Student: The target is an Asp23/Gls24 family envelope stress response protein from Nocardiopsaceae, possibly just one domain of it.

Target sequence: MAAADGDPGEVARRLVREAERFPDVVELSSGGFGTLTTPVPGGRVLGVAVRDDSVEVGVVVRFGRPLPEIAAELRRGLTPVAGGRTVHVSVEDVVAGLRDGARTGG

Starting nanobody sequence: EVQLAESGGGLVEPGGSLRLSCAASGRPVSEVIMGWGRQAPGKQRELVATITRRGTTLYVDSVKGRFTISRDNAKNTVYLQMNSLKPEDTAVYYCNAFETSGSGKNTESWGQGTQVTVSS

Computed backbone of the complex, before any changes:
């Protein structure tokens, strides 16, 4: 059965779940024009556009680490669940990191 | 594809101020994530400040309250206002652009740098 690897909706849902595990990722993003989405019955999976041989995953990340490093780590970590597709990571926005180390004790 | 040219560096006394400019071409500065990094002698380049496409400004802790990043979309230029300068701020300052595109690649560009020296 190859339905899971060929089902864009399932691939999209897995990519979202896996991306959300990364500490740098605050949320998935559909992009400035809302185009990074995958249609599914009853709606859309936001943040992932699944194509025949590639996927694009849009993310909002925390400020702090170099963006190319974050993107490369995401690409590497998402590839095993992309159903044989090339993964492209689009960093759509950057937001403030939450607490600094100086306030962790409080 | 973004081309960046910094200016405004120089020698300044501790407590002084400088304003750096970064003229960009190739892409509107409002469509990319712009920022400033710096590299002190013998150290790795570090990010200092970022301005997002939406205009949100973000800073590393060591410069918060002293540095302000801004942009002028009409001039396609990004600025770094540096106040209350300390000797520890001495570095080559580089303008940075991070572009993520529908072509599926992330591209980072750096300018040639402008020297800032904070010394008595």
């Amino acid at each position: 059965m190859a339905a899971a690897d060929g089902d864009p909706g399932e691939v999209a849902r897995r990519l979202v779940r896996e991306a959300e595990r990364f500490p740098d990722v605050v949320e998935l993003s559909s992009g400035g024009f809302g185009t990074l989405t995958t249609p599914v019955p009853g709606g859309r999976v936001l943040g992932v556009a699944v194509r025949d041989d590639s996927v694009e995953v849009g993310v909002v990340v925390r400020f702090g680490r170099p963006l190319p490093e974050i993107a490369a780590e995401l690409r590497r970590g998402l590839t095993p669940v992309a159903g044989g597709r090339t993964v492209h990571v689009s960093v759509e926005d950057v937001v403030a990191g939450l607490r600094d180390g100086a306030r962790t004790g409080g | 594809e973004v081309q960046l040219a910094e200016s405004g560096g120089g020698l300044v006394e501790p407590g002084g101020s400088l304003r750096l400019s970064c003229a960009a071409s190739g892409r509107p500065v409002s469509e990319v994530i712009m920022g400033w990094g710096r590299q002190a002698p013998g150290k790795q380049r570090e990010l200092v400040a970022t301005i997002t496409r939406r205009g949100t400004t973000l800073y590393v802790d060591s410069v918060k309250g002293r540095f302000t990043i801004s942009r002028d979309n009409a001039k396609n230029t990004v600025y770094l206002q540096m106040n209350s300068l300390k000797p520890e701020d001495t570095a080559v300052y580089y303008c940075n652009a991070f572009e993520t595109s529908g072509s599926g690649k992330n591209t980072e560009s750096w300018g040639q740098g402008t020297q800032v020296t904070v010394s008595s």

Where is the site?

Tutor: It spans the target's stretch around His88 to Ala96, the loop bearing Phe63, and the helix with Leu67, Pro68 and Arg75. Both chains are numbered sequentially, not by an antibody scheme. All structures and effects on binding here are computed estimates, not measurements.

Student: Every substitution is in the binder, and each trial builds on the best design so far. Is p.Glu108Asp likely to make the binder stickier?

Tutor: Yes, likely stickier, so we keep it. This CDR3 residue rests against the target's Pro68 before and after. The shorter acid may fit more neatly, but the contacts don't show why.

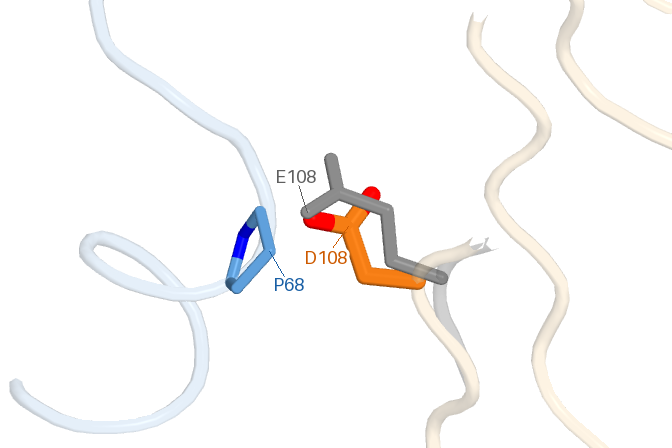
Binder p.Glu108Asp beside Pro68, with the old side chain gray, the new one orange and target residues blue. Only one of the repeated predictions is pictured each time, with dashes for its possible hydrogen bonds; only those that persist from model to model count as bonds in the text.

Student: State whether p.Phe98Leu/p.Gly102Arg is predicted to be favourable or unfavourable for binding.

Tutor: Strongly unfavourable. In CDR3, Phe98 covers the target's hydrophobic Leu67, Pro68 and Val91, while Gly102 grazes its Glu56. The variant has no reliable placement. Losing the ring could cost packing, but the bulky arginine could also be responsible.

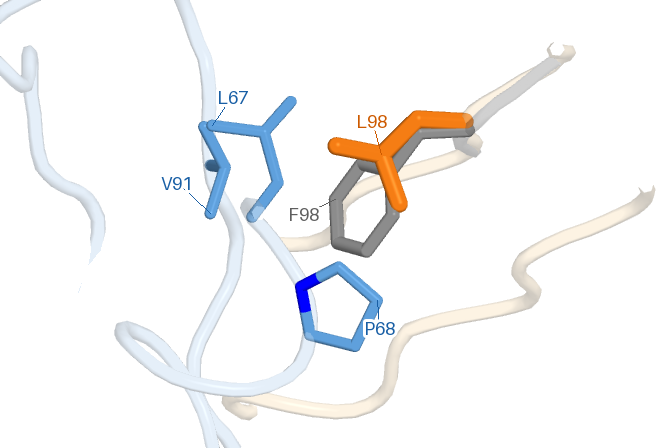
p.Phe98Leu near target Leu67, Pro68 and Val91, with the variant laid onto the earlier pose.

Student: Say whether p.Arg53Lys/p.Asn106Asp raises predicted binding.

Tutor: It doesn't; it lowers it. Arg53 in CDR2 has a salt bridge and a hydrogen bond with the target's Glu92, which lysine hardly reaches. In CDR3, residue 106 trades a hydrogen bond to the target's Val89 backbone for a salt bridge with Arg75. The loss may outweigh the gain, though neither is isolated.

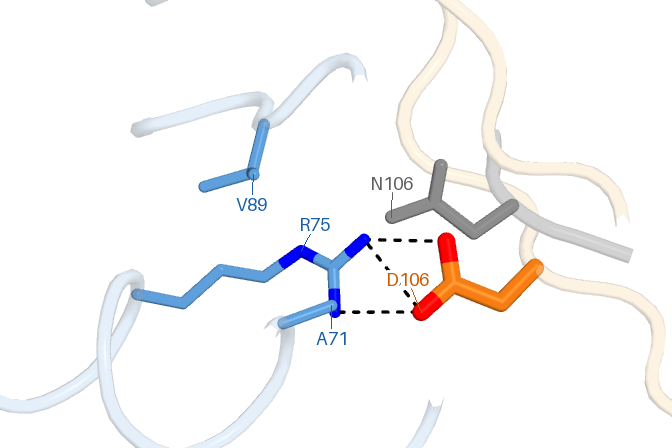
p.Asn106Asp with target Ala71, Arg75 and Val89.

Student: Up, down, or flat: modelled binding after p.Phe98Tyr?

Tutor: Far down. Tyrosine covers the same target patch, but packing shifts elsewhere: the binder's Arg53 stops leaning on Glu92, and its Thr100 moves from Ser90 to Val91. The added hydroxyl may nudge the pose, though that hardly explains so large a drop.

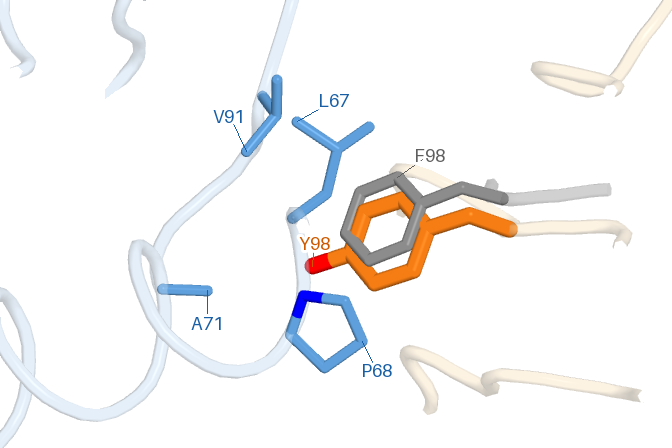
p.Phe98Tyr with target Leu67, Pro68, Ala71 and Val91.

Student: Would p.Tyr59Trp/p.Thr100Gln likely compromise the binder's hold?

Tutor: Yes, likely severely, and no dependable pose emerges. Tyr59 in CDR2 only brushes the target's Phe63, whereas Thr100 in CDR3 sits against its Ser90 and hydrogen-bonds to the Val91 backbone. Glutamine may be too long there, but tryptophan could contribute.

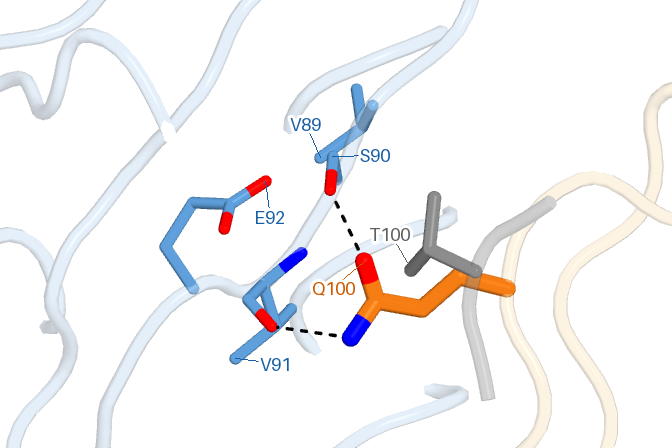
p.Thr100Gln with target Val89, Ser90, Val91 and Glu92.

Student: I'd welcome your opinion on whether p.Tyr59Asp pushes predicted affinity up or down.

Tutor: Down. Either residue only skims the target's Phe63, so contacts don't explain it. Perhaps the tyrosine supports the binder's own structure.

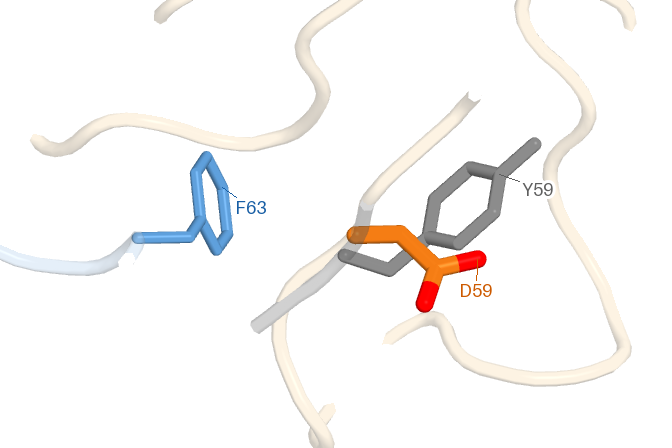
p.Tyr59Asp near target Phe63.

Student: Is p.Ser103His likely to make the binder stickier?

Tutor: No, likely less sticky. Ser103 in CDR3 scarcely meets the target's His88, while the variant gains backbone hydrogen bonding with Glu56 and His88. The contacts leave the decline unexplained; extra hydrogen bonds need not pay, since they replace bonds to water.

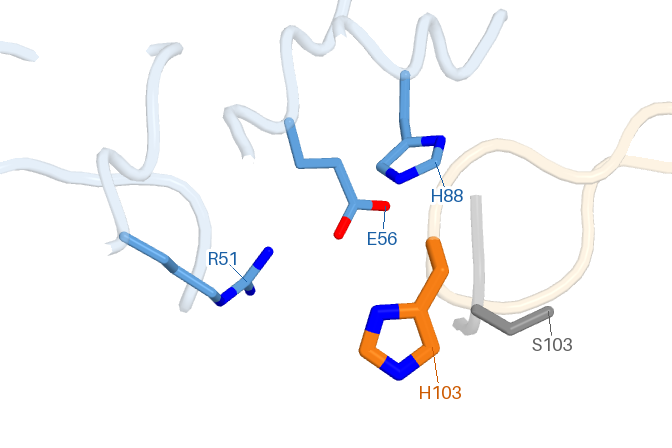
p.Ser103His with target Arg51, Glu56 and His88.

Student: Does p.Leu58Ala/p.Phe98Tyr look favourable or unfavourable in the predictions?

Tutor: Favourable, and both carry forward. At CDR2 position 58, alanine keeps the target's Phe63 and Val95 but releases Val94 and Ala96, while Tyr98 keeps its patch. The binder's Thr52 gains a hydrogen bond to Asp93 and its Ile33 reaches Val91, although Arg53 loses its hydrogen bond and packing with Glu92. Tyr98 alone fares badly, so alanine makes the difference in its presence, perhaps by letting CDR2 settle closer.

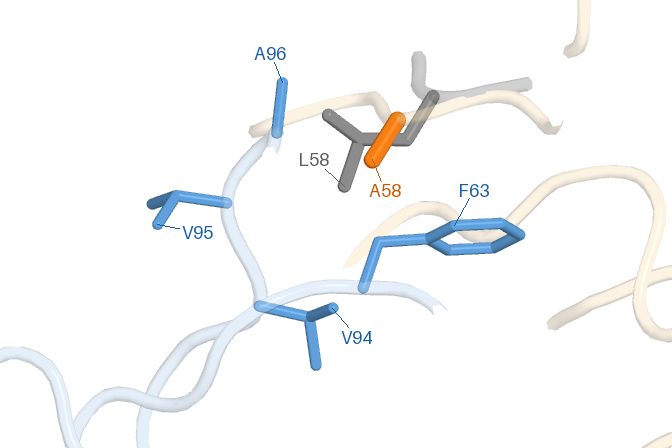
p.Leu58Ala with target Phe63, Val94, Val95 and Ala96.

Student: Say whether p.Tyr98Ile raises expected binding.

Tutor: It doesn't; it lowers it sharply, leaving the pose uncertain. Isoleucine is hydrophobic too, but probably cannot span the target's Leu67, Pro68 and Val91 as a flat ring does. That fits the earlier leucine result.

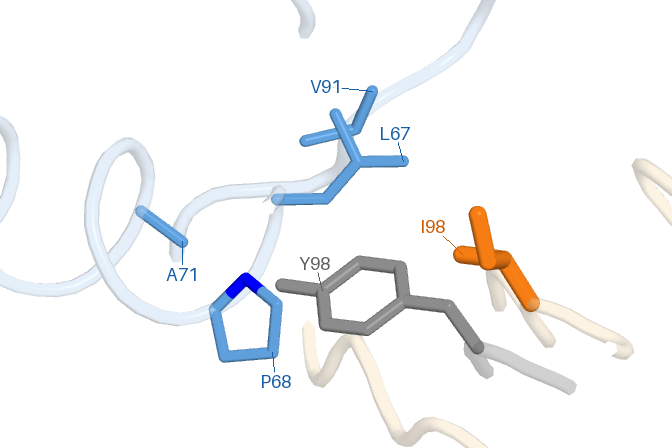
p.Tyr98Ile with target Leu67, Pro68, Ala71 and Val91.

Student: Up, down, or flat: predicted binding after p.Ala58Val/p.Gly104Ser?

Tutor: Well down. Valine adds contact with the target's Ala96, while CDR3 residue 104 loses its faint touch on His88. The binder's Lys105 gains a salt bridge to Glu56, but its Thr56 loses a hydrogen bond to Asp93 and its Val60 leaves Phe63. Added bulk at 58 or lost glycine flexibility could be the cause.

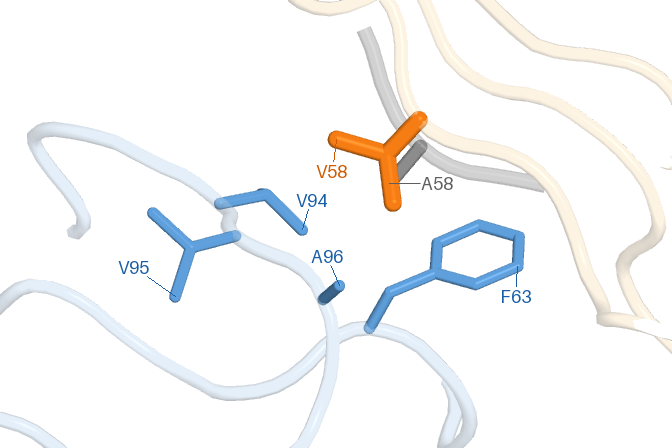
p.Ala58Val with target Phe63, Val94, Val95 and Ala96.

Student: Would p.Thr56Val likely compromise the hold?

Tutor: Yes, likely badly; the binder no longer docks convincingly. Thr56 in CDR2 lies against the target's Asp93 and hydrogen-bonds to it. Valine has nearly the same shape but no hydroxyl, which suggests that bond matters.

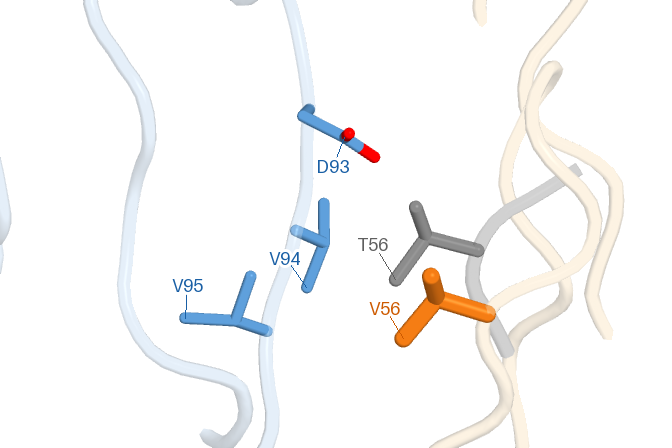
p.Thr56Val with target Asp93, Val94 and Val95.

Student: In your opinion, does p.Arg54Ala/p.Thr100Val push computed affinity up or down?

Tutor: Steeply down, with no trustworthy pose. Arg54 in CDR2 hovers by the target's acidic Glu92 and Asp93, and Thr100 sits against its Ser90. A positive charge and a hydroxyl vanish together, so either loss could matter.

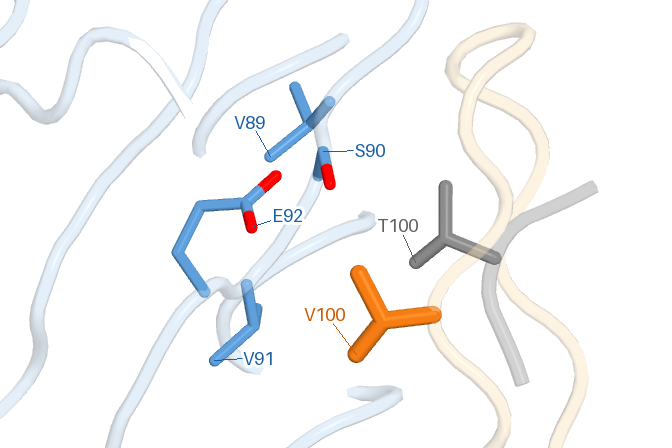
p.Thr100Val with target Val89, Ser90, Val91 and Glu92.

Student: Is p.Arg54Gln/p.Ser103Arg likely to make the binder stickier?

Tutor: No, likely much less sticky. Gln54 gains a hydrogen bond to the target's Glu92 backbone, and Arg103, like serine, just grazes His88. Removing a positive charge near the target's acids may hurt, but Arg103 cannot be excluded.

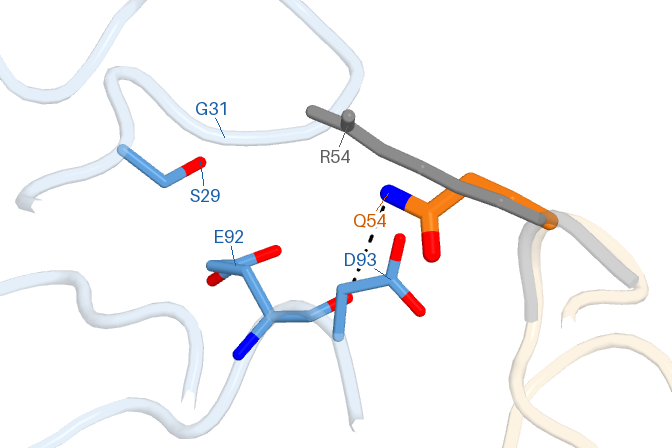
p.Arg54Gln with target Ser29, Gly31, Glu92 and Asp93.

Student: State whether p.Thr52Asn is expected to be favourable or unfavourable.

Tutor: Very unfavourable, and the placement becomes unreliable. Thr52 in CDR2 hydrogen-bonds to the target's Asp93 and nestles against Val94. Asparagine can donate hydrogen bonds too, but probably lacks the compact, partly hydrophobic shape for both jobs.

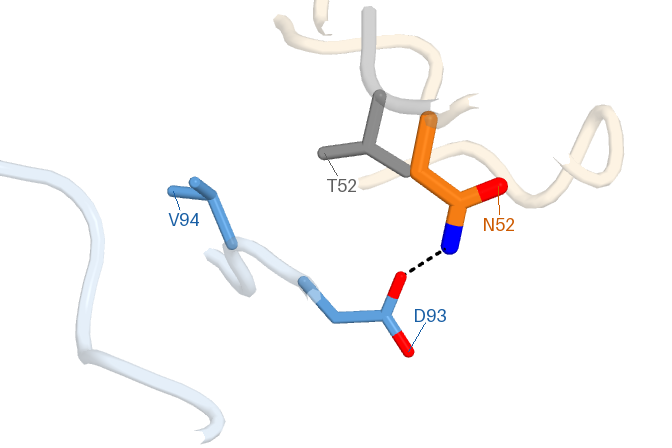
p.Thr52Asn with target Asp93 and Val94.

Student: Say whether p.Ser103Leu raises modelled binding.

Tutor: It doesn't; binding is about flat, so serine stays. Leucine also makes only glancing contact with the target's His88 and presumably buries little. Elsewhere, the binder's Lys64 comes near the target's like-charged Arg99.

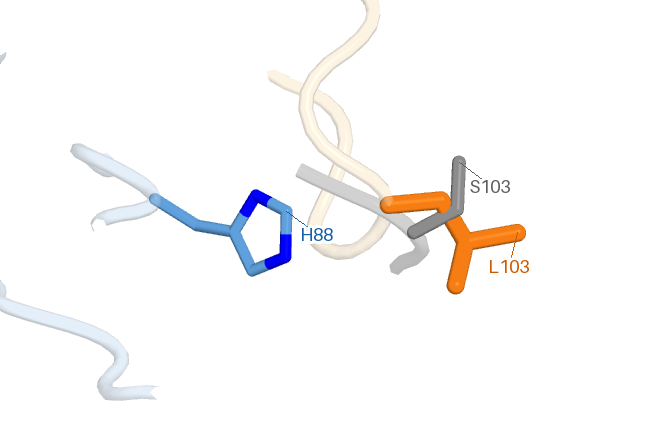
p.Ser103Leu near target His88.

Student: Up, down, or flat: expected binding after p.Ala58Leu/p.Gly104His?

Tutor: Down, by a lot. Leucine regains the target's Val94 and Ala96, and His104 finds no steady partner. The binder's Arg53 and Thr100 gain hydrogen bonds, but Thr52 and Thr56 both lose theirs to Asp93. This echoes the earlier poor pairing of Leu58 with Tyr98, though histidine may contribute.

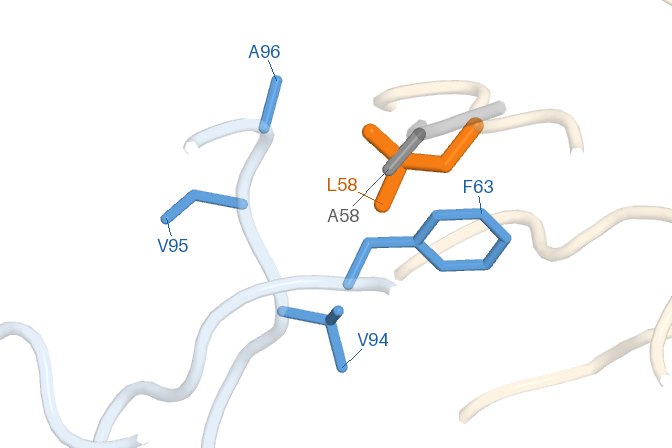
p.Ala58Leu with target Phe63, Val94, Val95 and Ala96.

Student: Would p.Asn106Asp alone likely compromise the hold?

Tutor: Unlikely; the hold would probably tighten, and we keep it. Asparagine's hydrogen bonds to the target's Arg75 and Val89 backbone give way to a salt bridge with Arg75. The charge pairing apparently outweighs these and the binder's Thr100 slipping off Ser90. That casts suspicion on Lys53 in the earlier pair, although the background differs.

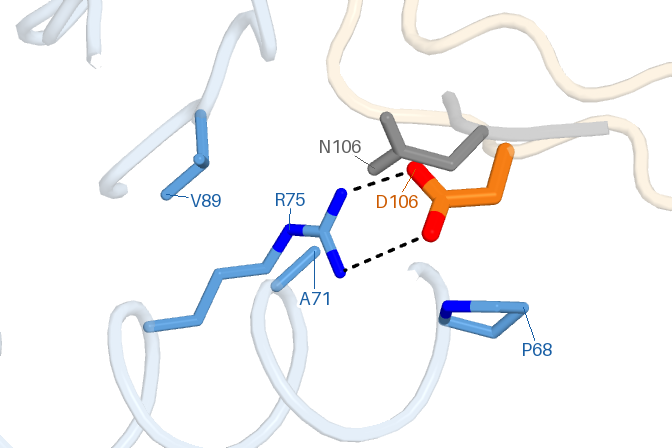
p.Asn106Asp with target Pro68, Ala71, Arg75 and Val89.

Student: What is your opinion: does p.Ser103Tyr push predicted affinity up or down?

Tutor: Neither direction, it seems, so serine remains. Even this ring hardly meets the target's His88, and the binder's Asp61 approaches the target's like-charged Asp100. With leucine also neutral, size alone is unlikely to explain histidine's cost.

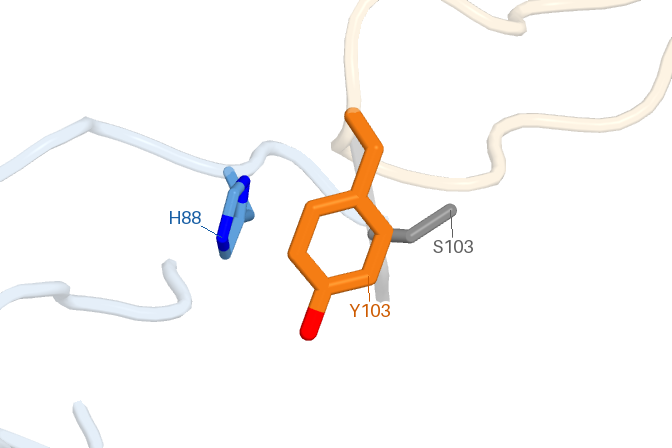
p.Ser103Tyr near target His88, with the old binder laid onto the new pose.

Student: Is p.Arg54Gln/p.Asp108Trp likely to make the binder stickier?

Tutor: No, likely less sticky. Gln54 hydrogen-bonds to the target's Glu92 backbone and lies against Asp93, and Trp108 touches Pro66 as well as Pro68, but the binder's Val60 leaves Phe63. Every variant lacking Arg54 fares worse, though each carries a second substitution.

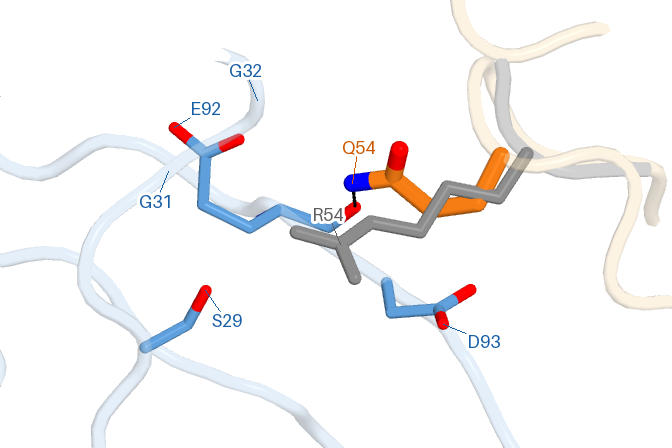
p.Arg54Gln with target Ser29, Gly31, Gly32, Glu92 and Asp93.

Student: Which design comes out best overall?

Tutor: The one carrying p.Leu58Ala/p.Phe98Tyr/p.Asn106Asp/p.Glu108Asp. Its interface is modelled confidently, and it is predicted to bind far better than the start.

Final sequence: EVQLAESGGGLVEPGGSLRLSCAASGRPVSEVIMGWGRQAPGKQRELVATITRRGTTAYVDSVKGRFTISRDNAKNTVYLQMNSLKPEDTAVYYCNAYETSGSGKDTDSWGQGTQVTVSS

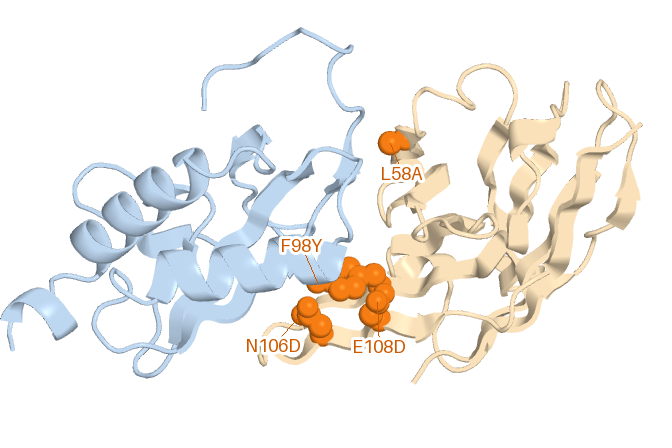
The whole final complex, target pale blue and binder pale orange, with side chains that differ from the start as orange spheres.

Student: What does this target want from a binder?

Tutor: The predictions favour an aromatic ring at binder position 98 over the target's Leu67, Pro68 and Val91, helped by Ile33. Tyrosine works there when paired with a small alanine at 58, which joins the binder's Leu47, Thr50 and Val60 around the target's Phe63.

They also favour threonines at 52 and 56 bonding to the target's Asp93, arginine at 53 opposite Glu92, aspartate at 106 opposite Arg75, and aspartate at 108 against Pro68. Thr100, which bonds to the target's Val89 and Val91 backbone, seems worth keeping, as do Arg54 and Gly104, though these three change only in pairs.

They argue against branched aliphatic residues at 98, bulk at 58 alongside Tyr98, disturbing the threonines at Asp93, aspartate at 59 and histidine at 103. Added contacts alone are a poor guide, since several variants gain some and are still predicted to bind worse.